# Nanobody substitutions against a HicB-like antitoxin

The target is a HicB-like antitoxin domain-containing protein from Furfurilactobacillus.

Target sequence: MQSMANRSVEYYMGLSYQVIIKSVEEAGSQRYFTLSIPELTGLAVAADSISAGIKELADAKKRWFQTNLQLNRPIPEPQADPDDTPRAM

Starting nanobody, numbered sequentially: QVQLQESGGGLVQAGGSLRLSCAASGSVSAIITLGWYRQAPGKLRELVAAISVTGRLTYADSVKGRFTISRDNAKNTVYLQMNSLKAEDTAVYYCNARVAGVYGSEDYWGQGTQVTVSS

Co-folded model of the target and the binder:
């Protein structure tokens, strides 16, 4: 919840933020993935699969909201898209 | 956003063993690689051993067969078991985390722990 009563962690968890998923291949090494939400500053995870990354991102996102609400920081909401482009989580 | 706390350094006789620990906290879900570097006086900091988010292990040639890196995921802690220590292993050992961000990665470092190998 925002420090101003009407917004909770659950409120923000229900919003559709853009998610960037990157597949990284290093020479002679196994592929890994990074998942991030640019509008939520500093929120990123690394994982050995996209499905693991999605689960890790959901947990990290919840913690991100909890921390920023506790610290009374403004939390940006996703930009409304007038083209109705489907939003990633 | 990652904090690293090393422990386990000290003075040890050549041929002896030592175990370093590094506990990670903060944005631990974003860690790509967690491991150890070392720096001897007058030398550049060099990679010793690392473990990646995929489980891949990397070792410097100079420590292969003598050092073993391992990780306890429940504790977000990486260990460096150092066996058959030589004078040339004397250095400050730093825990390092390479951490994912939106546009790339960033390195975080511990304060370092001194390892001194006496003959």

All structures and outcomes here are predictions, and none has been tested experimentally.

## Isoleucine 32 to arginine, arginine 98 to tyrosine

This pair strongly underperforms the template (the best design so far) in silico. In the template, CDR1 Ile32 rests against target Tyr32, and CDR3 Arg98 forms a salt bridge with target Glu26. The variant cannot be placed reliably. Either charging a hydrophobic contact or removing the ion pair could be responsible.

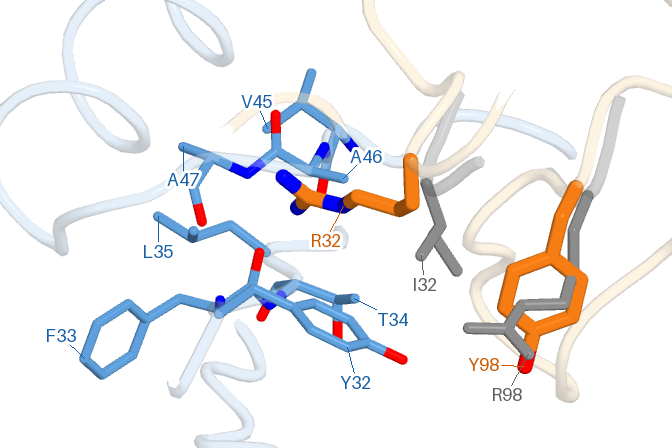
Isoleucine 32 to arginine and arginine 98 to tyrosine, overlaid on the template pose near target Tyr32 and Thr34, with old side chains gray, new ones orange and target residues blue. These views use one predicted model apiece and draw its polar contacts as dashes; the text follows the consensus of the predictions, so the two can differ.

## Serine 29 to threonine, isoleucine 31 to phenylalanine

The calculation heavily disfavors these CDR1 substitutions. Binder Ser29 lies against target Val45, pairs its backbone with Ala46, and hydrogen-bonds to Glu56 and Arg63, while binder Ile31 only grazes Ala46. Threonine keeps the hydroxyl, yet no convincing complex emerges. Its extra methyl or the new ring may crowd the site.

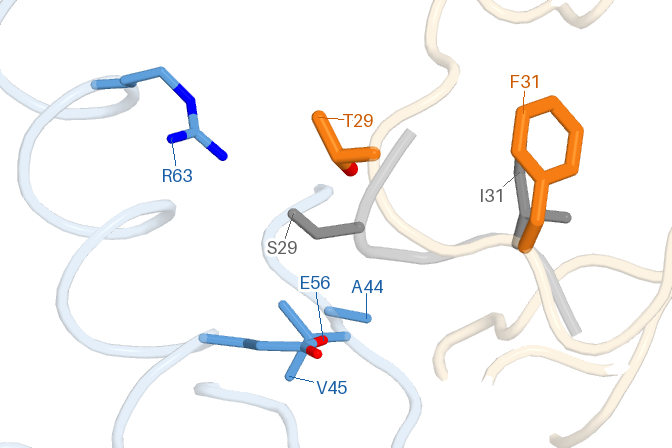
Serine 29 to threonine and isoleucine 31 to phenylalanine, near target Val45, Glu56 and Arg63.

## Alanine 30 to valine, threonine 54 to methionine

This combination is computed to be highly unfavorable. Binder Ala30 skims the target strand from Ala44 to Ala46, and CDR2 Thr54 hydrogen-bonds to target Gln30 and contacts Tyr32. The pose becomes uncertain, perhaps from added bulk or the lost hydroxyl.

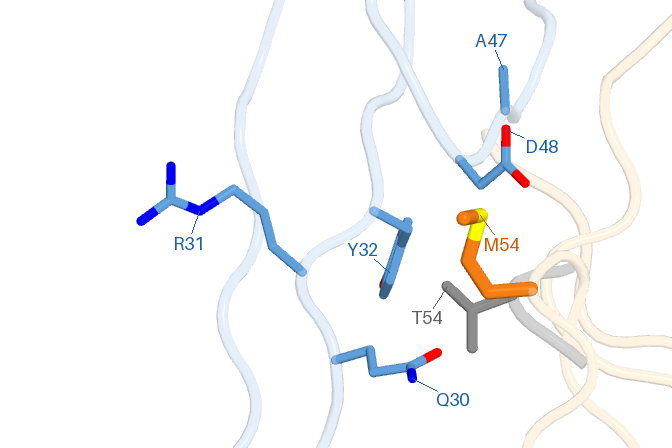
Threonine 54 to methionine, overlaid on the template pose near target Gln30 and Tyr32.

## Valine 53 to methionine, glycine 101 to valine

In silico, the variant underperforms by a wide margin. CDR2 Val53 nestles against target Tyr32 and Ala47, while CDR3 Gly101 just reaches target Ala44. With no dependable pose, I cannot separate an overlong methionine from a stiffened CDR3.

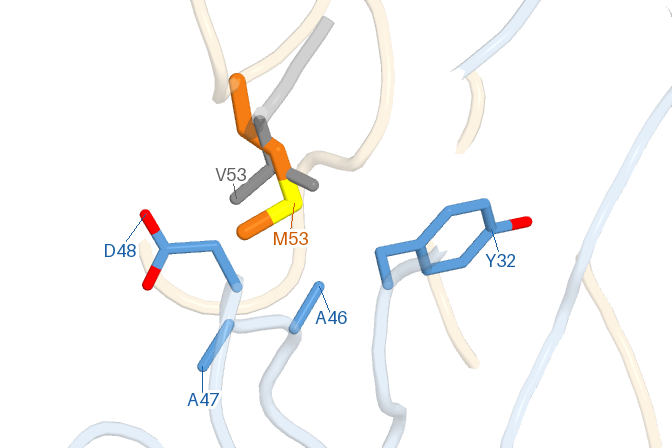
Valine 53 to methionine, near target Tyr32 and Ala47.

## Alanine 30 to phenylalanine

Alone, this substitution is strongly disfavored by the calculation. The alanine's light contact with target Ala44 to Ala46 gives way to an unresolved binding mode. Beside the backbone pairing of binder Ser29, there is probably little room for a ring.

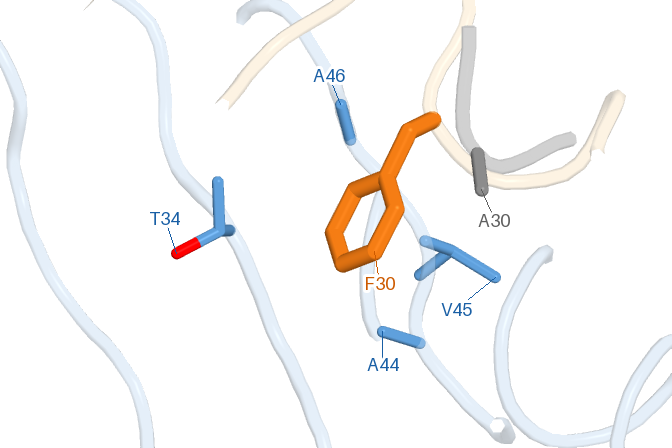
Alanine 30 to phenylalanine, near target Ala44, Val45 and Ala46.

## Threonine 54 to isoleucine

Isoleucine is computed to be very unfavorable, and the model no longer settles on a pose. It keeps threonine's branching but cannot make the side-chain hydrogen bond to target Gln30. This suggests a need for a small polar residue, consistent with the earlier methionine variant.

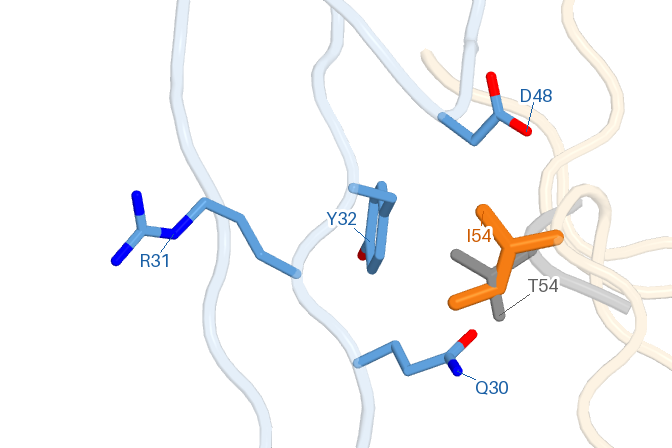
Threonine 54 to isoleucine, overlaid on the template pose near target Gln30 and Tyr32.

## Serine 29 to aspartate, alanine 30 to aspartate

The double aspartate underperforms badly in silico, leaving no trustworthy complex. On the template pose, one carboxylate would approach target Glu56, serine's hydrogen-bond partner, and the other would face the nonpolar Ala44 to Ala46 stretch. Repulsion and charge burial are both plausible costs.

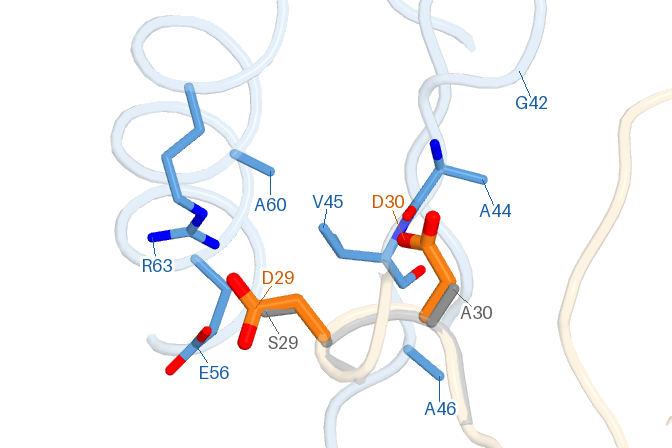
Serine 29 to aspartate and alanine 30 to aspartate, overlaid on the template pose near target Val45, Glu56 and Arg63.

## Serine 29 to lysine, tyrosine 103 to glutamate

The calculation disfavors this pair sharply. Lysine might complement target Glu56, and glutamate might complement target Lys22, which CDR3 Tyr103 only brushes. No reliable pose supports either pairing, and lysine may simply be too long for the serine's site.

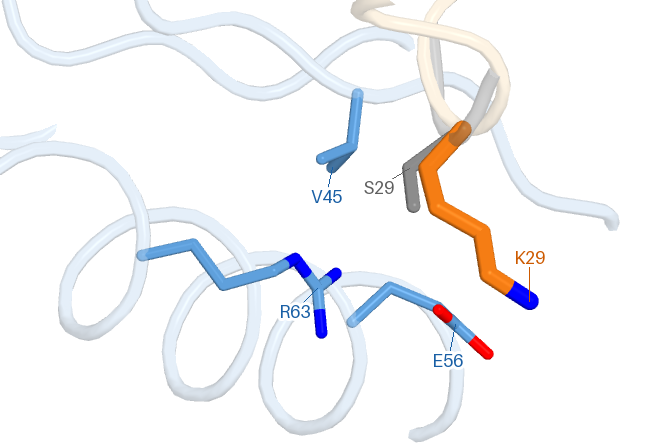
Serine 29 to lysine, near target Val45, Glu56 and Arg63.

## Alanine 30 to proline, tyrosine 103 to threonine

This trial is also computed to be highly unfavorable. Both original residues touch the target only lightly, yet the placement becomes doubtful. Proline could distort CDR1 beside its backbone bond to target Ala46, although the threonine may contribute.

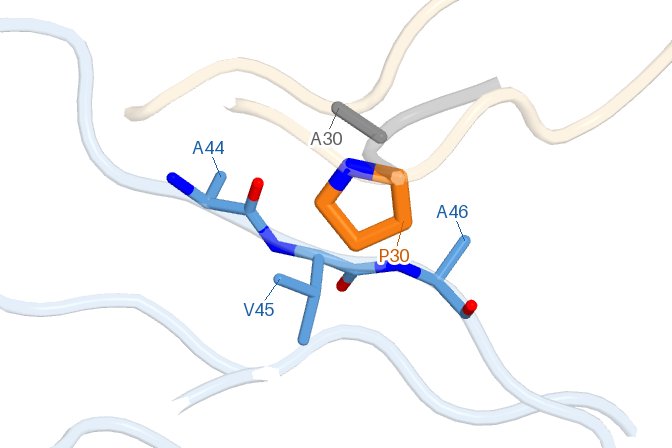
Alanine 30 to proline, overlaid on the template pose near target Ala44, Val45 and Ala46.

## Arginine 56 to tryptophan

Tryptophan underperforms in silico, though less drastically. CDR2 Arg56 makes glancing contact with the target's own Ser29, whereas the indole lies against target Gly28 and Gln30. The added packing does not explain the decline, but this polar edge may suit a flexible, charged residue better.

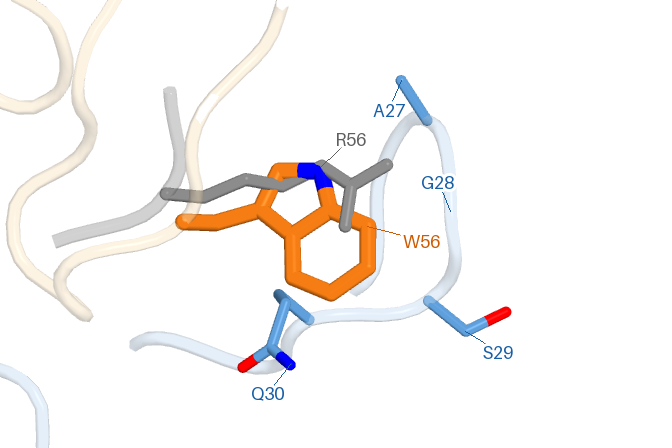
Arginine 56 to tryptophan, near target Gly28, Ser29 and Gln30.

## Serine 52 to histidine

Histidine is favored by the calculation and joins the template. CDR2 Ser52 has no persistent target contact, while the imidazole hydrogen-bonds to target Glu26 and leans on Tyr32. A polar ring seems well matched to a carboxylate beside an aromatic side chain, and it adds contacts without sacrificing any at this position.

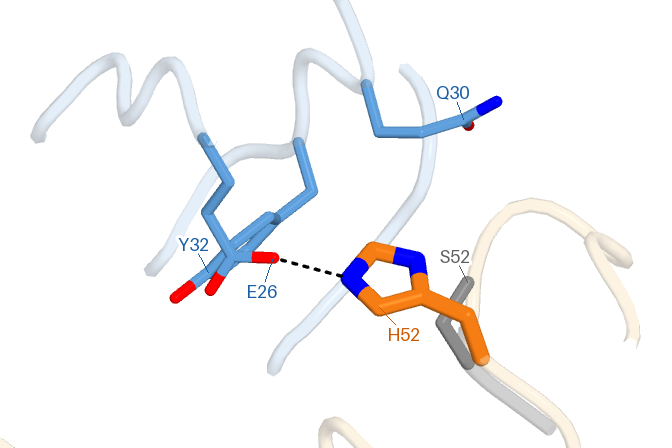
Serine 52 to histidine, near target Glu26, Gln30 and Tyr32.

## Serine 29 to lysine, valine 53 to threonine

Against the new template, this variant greatly underperforms in silico and has no well-defined pose. Lysine again removes the hydroxyl serving target Glu56 and Arg63, while threonine makes the contact with target Tyr32 and Ala47 more polar. Either could hurt.

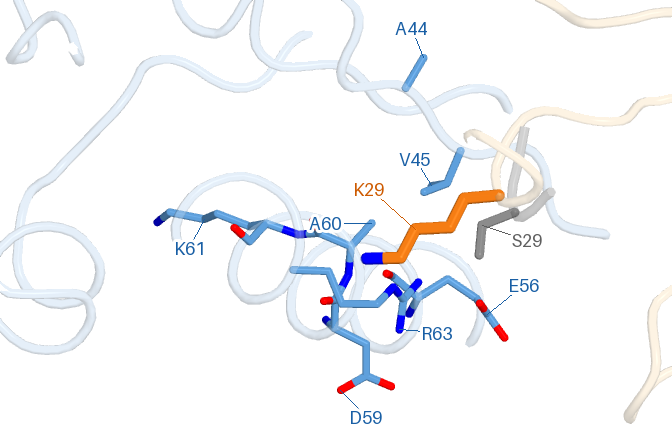
Serine 29 to lysine, overlaid on the template pose near target Val45, Glu56 and Arg63.

## Valine 102 to glutamine, glutamate 106 to serine

These CDR3 substitutions outperform the template in silico, and both are carried forward. Val102 makes a backbone hydrogen bond to target Lys22. Gln102 instead bonds to the backbone of target Ile37, Leu40 and Leu43, a loop whose main-chain groups suit an amide that can donate and accept. Position 106 has no lasting contact before or after. Glutamine is the likelier contributor, but this trial does not isolate it.

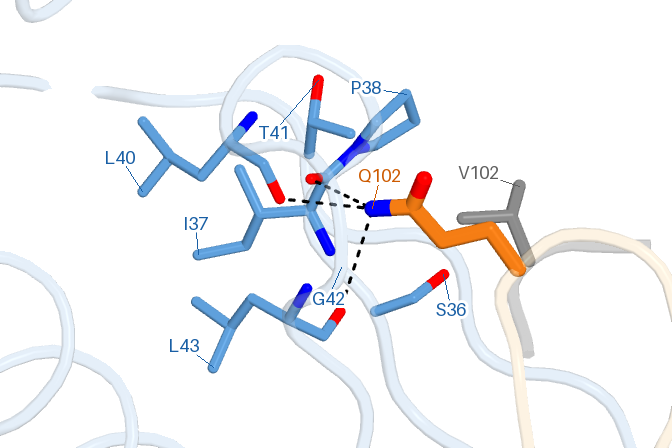
Valine 102 to glutamine, near target Ile37, Leu40 and Leu43.

## Serine 29 to leucine

Leucine is computed to be strongly unfavorable. It keeps none of serine's contacts with target Val45, Ala46, Glu56 or Arg63. Binder Ala30 gains packing on target Ala44, and Gln102 gains a bond to the target Pro38 backbone, but these do not compensate. This single substitution suggests that Ser29 anchors CDR1 by being small and polar.

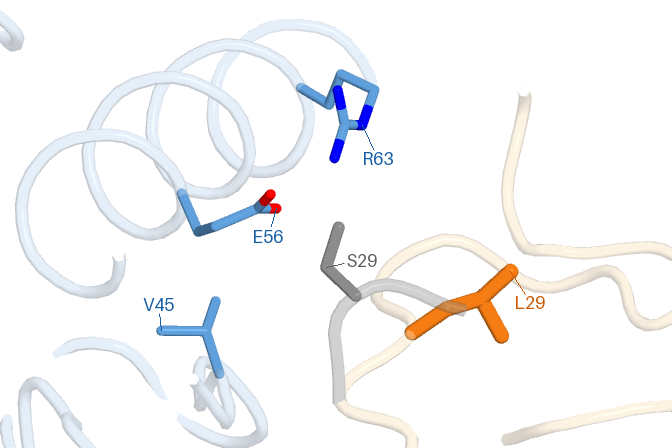
Serine 29 to leucine, near target Val45, Glu56 and Arg63.

## Serine 29 to arginine, arginine 56 to tyrosine

The calculation heavily disfavors the pair and finds no credible placement. Besides the serine's network, it gives up binder Arg56, which in this template lies against target Gly28 and Ser29 and bonds to the Gly28 backbone. Earlier single substitutions make both changes suspect.

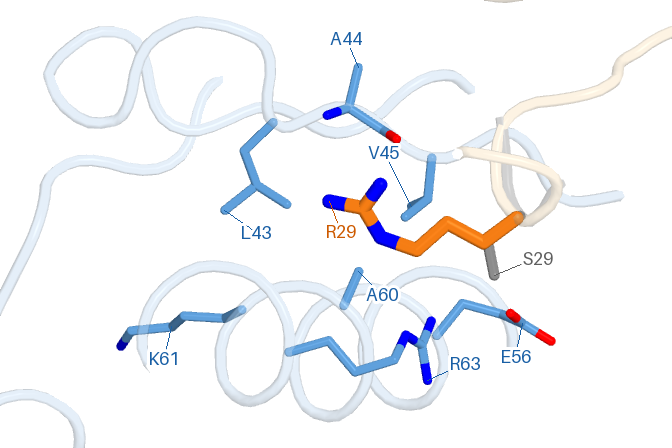
Serine 29 to arginine, overlaid on the template pose near target Val45, Glu56 and Arg63.

## Glutamine 102 to tryptophan

This substitution underperforms in silico. Tryptophan contacts target Ile20 and Pro38 and makes a backbone bond to Lys22, but loses glutamine's bonds to Ile37, Leu40 and Leu43. Satisfying that loop's backbone appears to be worth more than hydrophobic packing.

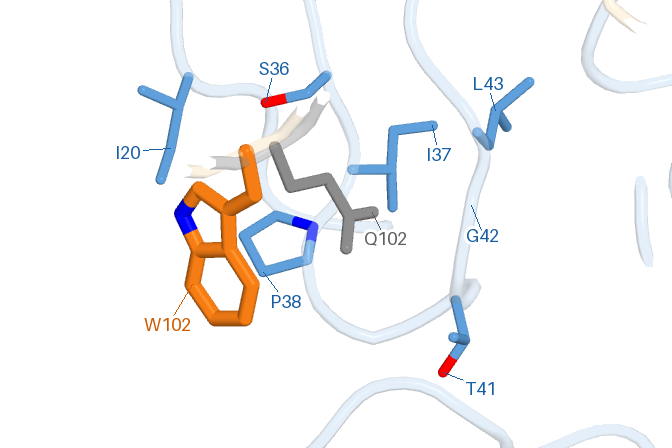
Glutamine 102 to tryptophan, near target Ile20, Ile37, Pro38 and Leu43.

## Serine 29 to lysine, alanine 100 to methionine

The combination is computed to be very unfavorable, with the binding mode left uncertain. Methionine may crowd target Thr34, which CDR3 Ala100 touches. However, losing Ser29 could account for the result, so we learn little about position 100.

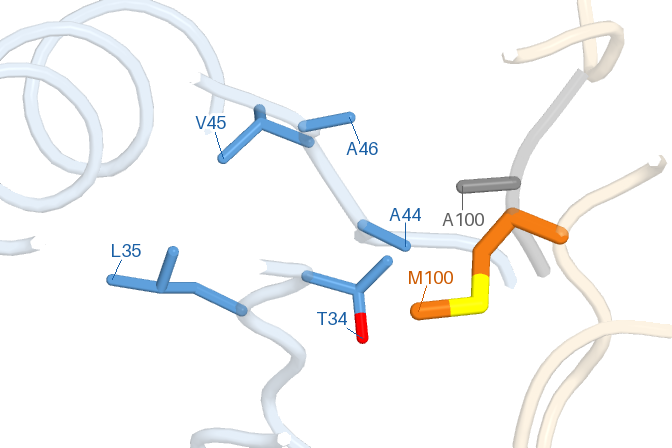
Alanine 100 to methionine, near target Thr34 and Ala44.

## Glycine 101 to leucine, tyrosine 103 to asparagine

The calculation favors this CDR3 pair, and both substitutions are kept. Leu101 only grazes target Ala44, as glycine did. Asn103 lightly touches target Lys22, where the template's tyrosine has no stable contact, and binder Ala100 loses its packing on target Thr34. These contacts do not explain the gain.

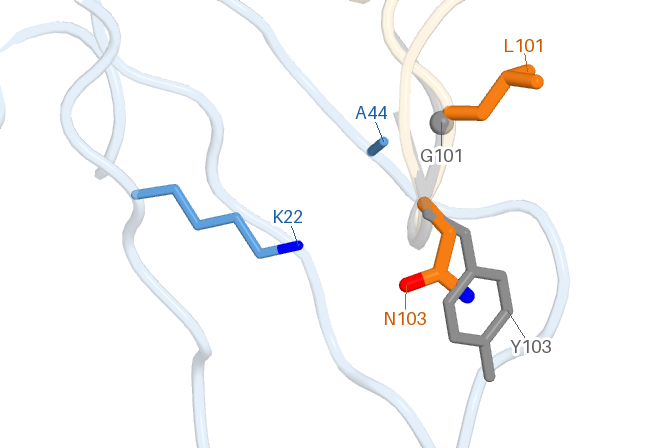
Glycine 101 to leucine and tyrosine 103 to asparagine, near target Lys22 and Ala44.

## The final design

The best design carries His52, Leu101, Gln102, Asn103 and Ser106. It far outperforms the starting nanobody in silico, and its interface is predicted with confidence.

Final sequence: QVQLQESGGGLVQAGGSLRLSCAASGSVSAIITLGWYRQAPGKLRELVAAIHVTGRLTYADSVKGRFTISRDNAKNTVYLQMNSLKAEDTAVYYCNARVALQNGSSDYWGQGTQVTVSS

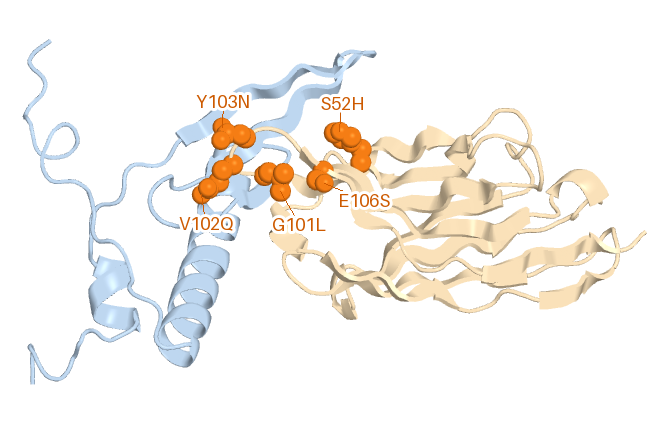
The final complex, with the target pale blue, the binder pale orange and side chains that differ from the start as orange spheres.

## What this target wants

In CDR1, the predictions favor serine at binder position 29, against target Val45 and bonded to Ala46 and Glu56. Every variant replacing it is strongly disfavored. Its neighbor Ala30 seems best kept small.

Target Tyr32 gathers the binder's hydrophobic Ile32 and Val53 and the ring of His52. Beside that cluster, the favored designs meet polar target groups with polar partners: His52 and Arg98 for Glu26, and the Thr54 hydroxyl for Gln30, which Arg56 also contacts. Ile32, Val53 and Arg98 are changed only in pairs, so their individual importance is less certain.

In CDR3, the predictions favor glutamine at position 102, bonding to the backbone of target Ile37, Leu40 and Leu43. Leu101, Asn103 and Ser106 accompany gains without a clear structural reason.

The calculations argue against large aromatics at binder positions 30, 56 and 102, and against trading the hydroxyls at 29 and 54 for hydrophobic side chains.